The target is the protein Abitram from Trichoplax.

Target sequence: MQRYLQFVDRYFTPLYQLNVKGKALEDHLILQHSNRICIVAVAPSHAMFQCRRKITNVDFQVTSKLNRLDNKVSGKRKRGAQMVNETSPLCHITCDDGSKYTISSCVKGKLIEINELLIENPDLLAEKPCTEGFIAVILPRKVNRDKNGDDPILGDGFLSKESYCKAIADRVSD

Starting binder sequence: GKEKLRRIVELLQKYGSDDALNFALEFDEMKDVGAPEKDVKSLFEFAVDDFEGDKELVDELLYIYNQ

The predicted pose of the binder on its target:
């Protein structure tokens, strides 16, 4: 786990989605690794990091029937892994002012890992959102690999870091 | 809508592999919350791709989905 976090700037491409599921300021960060895995994280511009909010709880029981902590992964095909699509909830986050946020996968694929450290230490999410405070690791669904061998590009709706910074700056001027 | 999702869930539960049971849980949640058709379609396409080696299951899934 720590090895990936130490290498974020060298081995990961940051991709952003703003206002996920149409909810203002619920901005997500996806770190795409050159080996194809994606790390789901919360973007620094997210509403949860504003207004001096303190994160008090990260709950991976996303519904009454579905707990991301029940995930089982084995073998090269990642058998037993839970399946997520772009809008699948990964966790619910509660802040000290009672505000609540849902983190969506943004990535269609197999759930490989959940950052269980957030259960006992939710402060990691605010202190190191792009590194030790990540939410989950997703293996994107396989794509047709019969051609050229390039890794699949995530779907439409992702901003580069440059576009993200411009979009965030534009929020203040509007 | 919900009847289609119910039939998909039942088929996957009957098939019973680990992947099928995981998909069934995700589809059942979508049924319970009334997920938009766009989201249902996205997960359905994932399931069909994941089971591509089982033609009979895929054909049954497509039959239900296209009703």
């Amino acid at each position: 786990m720590q090895r990936y976090l130490q290498f974020v700037d060298r081995y990961f491409t940051p991709l952003y989605q703003l206002n996920v599921k149409g909810k203002a300021l619920e901005d997500h960060l996806i770190l795409q690794h050159s080996n194809r895995i994606c790390i789901v994280a919360v973007a620094p511009s997210h509403a949860m990091f504003q207004c001096r909010r303190k994160i008090t709880n990260v709950d991976f029981q996303v519904t009454s029937k579905l707990n991301r902590l029940d995930n089982k992964v084995s073998g090269k095909r990642k058998r037993g892994a839970q399946m997520v699509n772009e809008t699948s909830p990964l966790c619910h986050i509660t802040c000290d002012d009672g505000s609540k946020y849902t983190i969506s996968s943004c990535v269609k694929g197999k759930l490989i890992e959940i950052n269980e450290l957030l259960i006992e230490n939710p402060d990691l999410l605010a202190e190191k959102p792009c590194t030790e405070g990540f939410i989950a690791v997703i293996l994107p669904r396989k794509v047709n690999r019969d051609k050229n061998g390039d890794d699949p590009i995530l779907g439409d709706g992702f901003l580069s870091k440059e576009s993200y910074c411009k979009a965030i700056a534009d929020r203040v001027s509007d | 809508g919900k009847e289609k999702l119910r039939r998909i869930v039942e088929l996957l539960q009957k098939y019973g592999s680990d992947d099928a049971l995981n998909f069934a849980l995700e589809f059942d949640e979508m049924k319970d919350v009334g997920a938009p058709e766009k989201d249902v379609k996205s997960l359905f396409e994932f399931a069909v791709d994941d089971f591509e080696g089982d033609k009979e299951l895929v054909d049954e899934l497509l039959y239900i989905y296209n009703q």

Nothing here was measured experimentally; all structures and binding effects are computational predictions.

The first candidate changes the binder's L to F at position 43, in helix 3, and is predicted to gain a great deal of affinity. L43 only grazes target N85, whereas F43 lies against target M83, V84 and N85. The larger ring probably fills space that leucine leaves open. This candidate becomes the incumbent, the design on which further replacements are made.

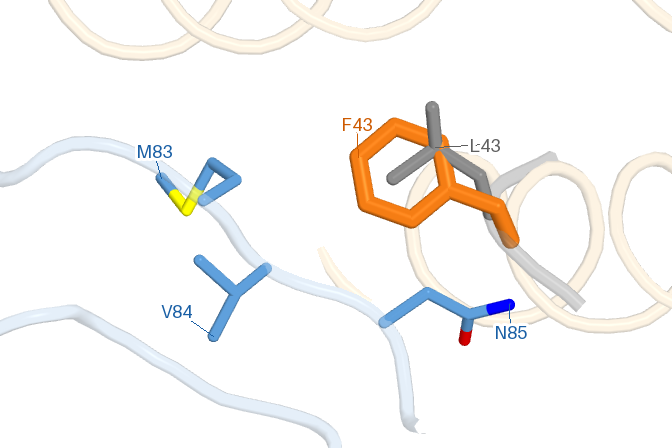
L to F at position 43 beside target M83, V84 and N85, with the old side chain gray, the new orange and target residues blue. These views use one predicted model apiece and draw its polar contacts as dashes; the description keeps to bonds found in a majority of the models.

Carrying E to I at position 29 (helix 2) and F to M at position 46 (helix 3), the binder is expected to attach less firmly. I29 keeps the packing against target T63 and L66 and adds P89, but gives up a hydrogen bond to T63. M46 loses target G109. Elsewhere, binder D19 leaves target M83, and binder D32 loses its salt bridge to target K65. Either replacement could be responsible, and neither is kept.

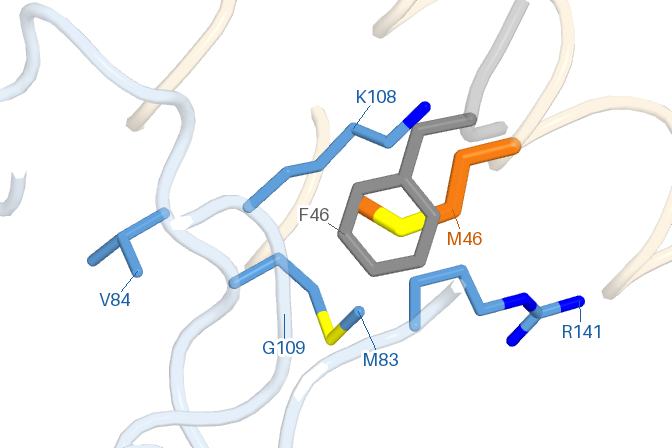
F to M at position 46, with target M83, V84, K108, G109 and R141.

The candidate with L to I at position 25 (helix 2) and F to Y at position 43 is modelled as a weaker binder than the incumbent. I25 settles against target L66, where L25 merely brushed K65. Y43 hydrogen-bonds to the backbone of target M83 but loses V84, and binder E26 loses its hydrogen bond to target S88. The new contacts may not repay those losses, and the incumbent stays.

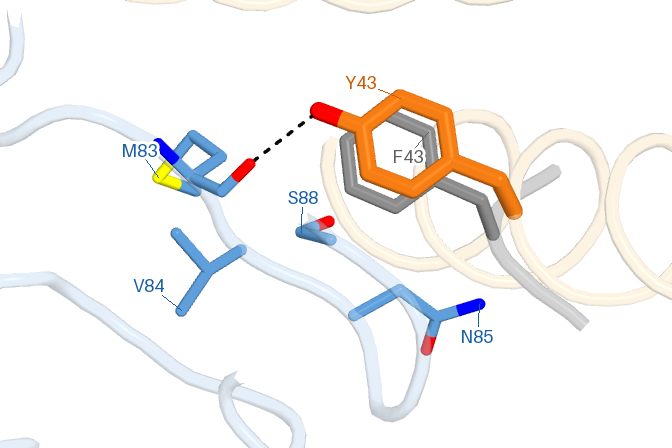
F to Y at position 43, with target M83, V84, N85 and S88.

Relative to the incumbent, F to I at position 23 with M to S at position 30, both in helix 2, is predicted to bind far worse. In the incumbent, F23 rests on target M83 and M30 on target N85. Smaller side chains plausibly remove that support, but the candidate cannot be placed reliably on the target, so its contacts are unknown. Both replacements are dropped.

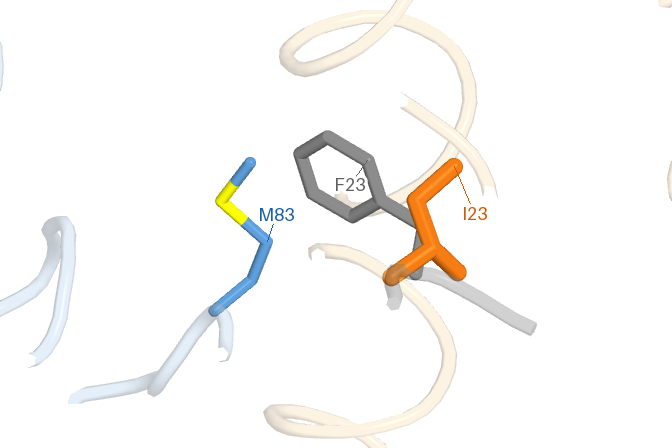
F to I at position 23, laid onto the incumbent's pose beside target M83.

With D to A at position 39 and D to L at position 50, both in helix 3, the candidate is expected to lose much affinity and is discarded. D39 hydrogen-bonds to and packs against target T87, while its backbone bonds to target N85; D50 hardly reaches target M83. No dependable bound structure emerges. The richer contacts make position 39 the likelier cause, though this remains an inference.

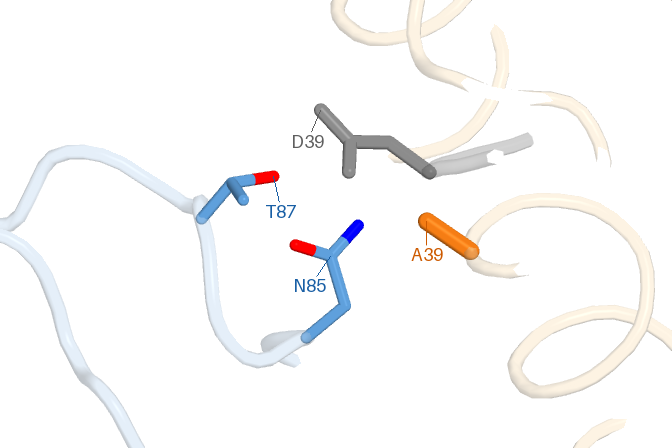
D to A at position 39, with target N85 and T87.

Carrying D to E at position 18 (helix 2) and S to A at position 42 (helix 3), the binder is predicted to attach far less firmly. D18 only skims target G80, but S42 hydrogen-bonds to target N85 and K108. Removing serine's hydroxyl may be costly, although the candidate's placement is uncertain and the replacements cannot be separated. Neither goes forward.

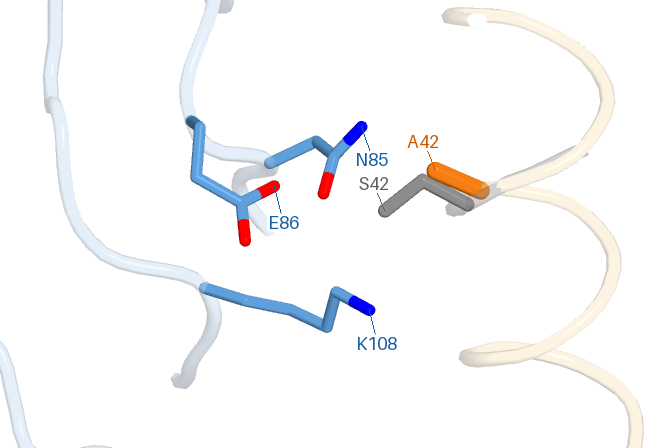
S to A at position 42, with target N85, E86 and K108.

Changing only L to Q at position 25 gives a weaker predicted binder than the incumbent, which stays. The side chain trades a glancing contact with target K65 for packing against L66. These contacts do not explain the loss.

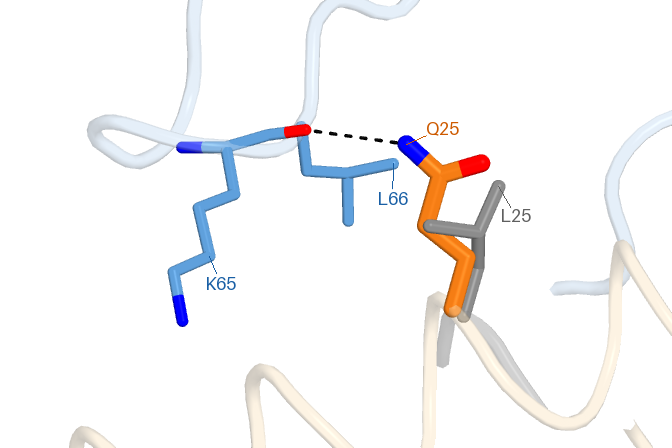
L to Q at position 25, with target K65 and L66.

Against the incumbent, D to N at position 39 with F to Y at position 43 is computed to bind far worse. N39 loses the hydrogen bonds to target N85 and T87, and Y43 again exchanges target V84 for a bond to the M83 backbone. Binder L25 now packs against target K65, but binder D19 and D32 lose target M83 and K65, respectively. A loosened hold on the target loop from V84 to T87 may explain why this candidate is rejected.

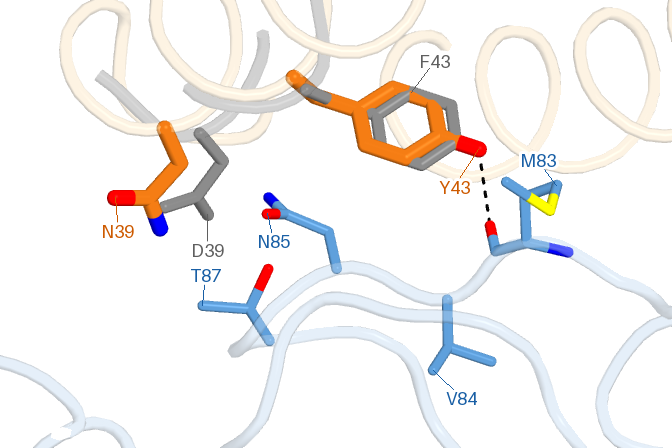
F to Y at position 43 and D to N at position 39, with target M83, V84, N85 and T87.

The candidate combining F to Y at position 23 and L to Q at position 25 is predicted to lose affinity sharply and is set aside. Y23 still meets target M83, and Q25 meets target L66. Binder F46 gains a backbone hydrogen bond to target R141, but binder D39 loses its bonds to target N85 and T87, and binder S42 its backbone bond to target K108. Since Q25 alone costs less, the added hydroxyl at position 23 seems harmful, perhaps by shifting helix 3.

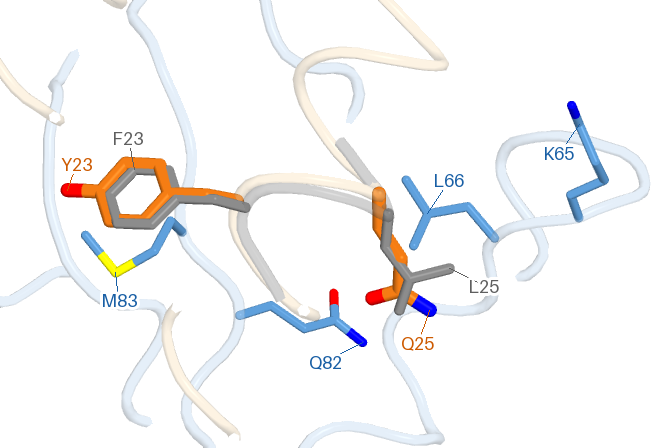
L to Q at position 25 and F to Y at position 23, with target K65, L66, Q82 and M83.

Carrying D to E at position 50, the binder is expected to attach about as firmly as before, so D50 stays. The longer side chain forms a salt bridge with target K110. Such charge pairs often yield little, because both partners must give up favorable interactions with water, and that may apply here.

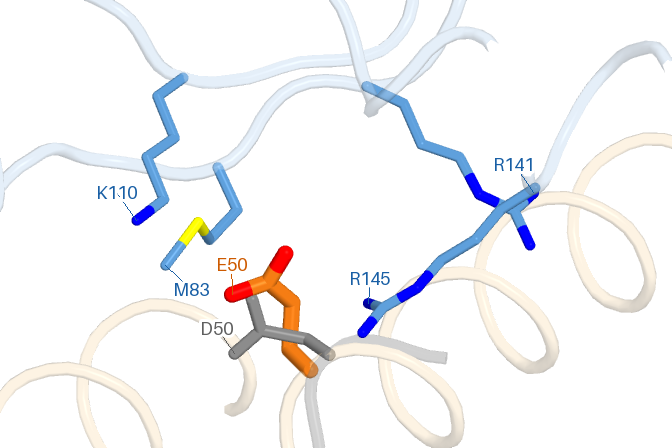
D to E at position 50, with target M83, K110, R141 and R145.

The candidate with L to Q at position 25 and E to Y at position 29 is modelled as a stronger binder and becomes the incumbent. Q25 lies against target L66. Y29 gives up glutamate's hydrogen bond to target T63 but spreads across T63, L66 and now P89. Because Q25 alone is unfavorable, the gain points to Y29, whose ring probably suits this largely nonpolar patch better than a charge does.

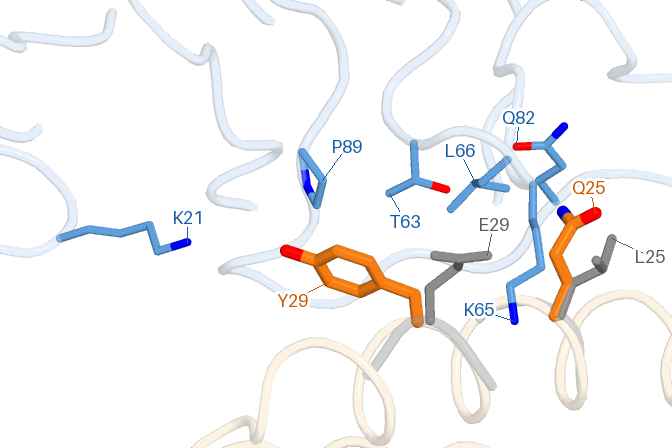
E to Y at position 29 and L to Q at position 25, with target residues including T63, K65, L66 and P89.

Relative to this new incumbent, D to Y at position 49, in helix 3, is predicted to bind worse. D49 packs against target R141 and forms a salt bridge with it, whereas Y49 only grazes target K142. The neutral ring apparently offers nothing to make up for that pairing, so D49 is retained.

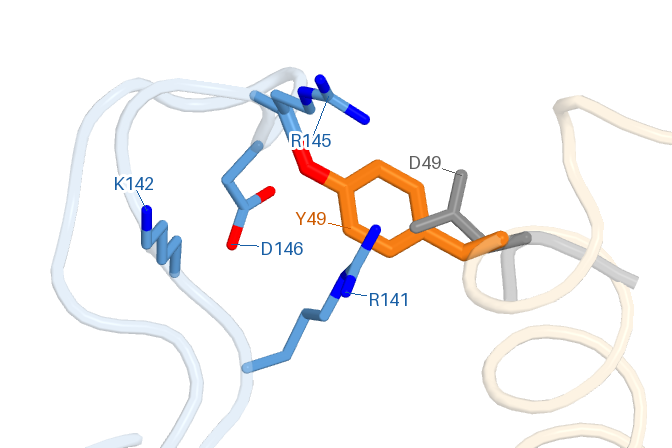
D to Y at position 49, with target R141, K142, R145 and D146.

With Q to M at position 25, the candidate is expected to keep roughly the incumbent's affinity. Both side chains rest against target L66, and making this contact less polar brings no evident benefit. Q25 stays.

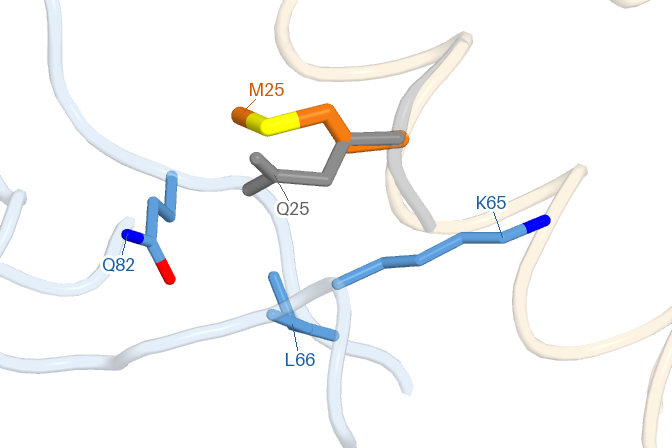
Q to M at position 25, with target K65, L66 and Q82.

Carrying Y to W at position 29 and D to L at position 50, the binder is predicted to attach less firmly. W29 keeps target T63 and P89 and reaches T87 and S88, but leaves L66. L50 packs against target M83. The bulkier ring may fit its patch poorly, though L50 could also be at fault. Both are dropped.

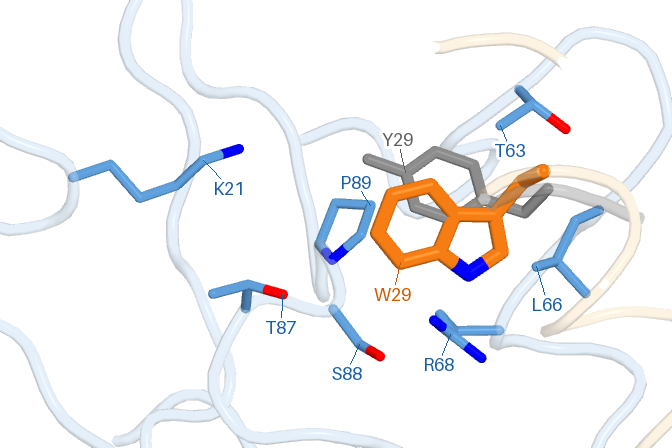
Y to W at position 29, with target residues including T63, L66, T87, S88 and P89.

The candidate with Y to M at position 29 and D to S at position 50 is computed to be a stronger binder and replaces the incumbent. M29 covers target T63, L66 and P89, just as tyrosine does. S50 makes no consistent target contact, where D50 brushed M83 and K110. Flexible methionine may fit more comfortably, but the contacts do not reveal which replacement helps.

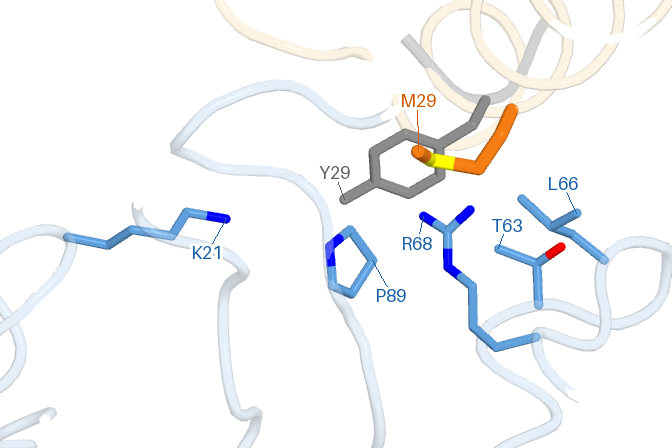
Y to M at position 29, with target K21, T63, L66, R68 and P89.

This incumbent is the best design overall. It differs from the start by Q25, M29, F43 and S50, and is predicted to bind far better, with a confidently modelled interface.

Final binder sequence: GKEKLRRIVELLQKYGSDDALNFAQEFDMMKDVGAPEKDVKSFFEFAVDSFEGDKELVDELLYIYNQ

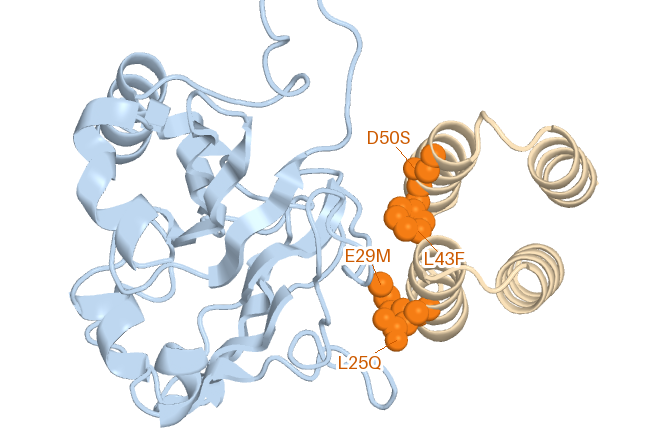
The final complex, with the target pale blue, the binder pale orange and side chains that differ from the start as orange spheres.

The predictions favor a binder that surrounds target M83 with phenylalanines at positions 23, 43 and 46. The clearest evidence is for F43, which also covers target V84 and N85. At binder position 29 they favor an uncharged side chain, methionine or tyrosine, spanning target T63, L66 and P89.

Around this packing, the favored design keeps its polar partners: binder D39 with target N85 and T87, binder S42 with target K108, and binder N22 with the backbone of target G80 and A81. Binder E26 pairs with target R68, and binder D28 and D32 with target K65, although these acids and N22 are never varied. Aspartate is preferred to tyrosine at position 49, even though its salt bridge is not among the final contacts. Position 50 needs no salt bridge, and position 25 accepts glutamine or methionine about equally.

The predictions argue against tyrosine at positions 23 and 43, tryptophan at 29, smaller side chains at 23, 30 and 46, and replacements that disturb the hydrogen bonds at 39 and 42. These warnings come from paired replacements, so the blame on any single residue is provisional.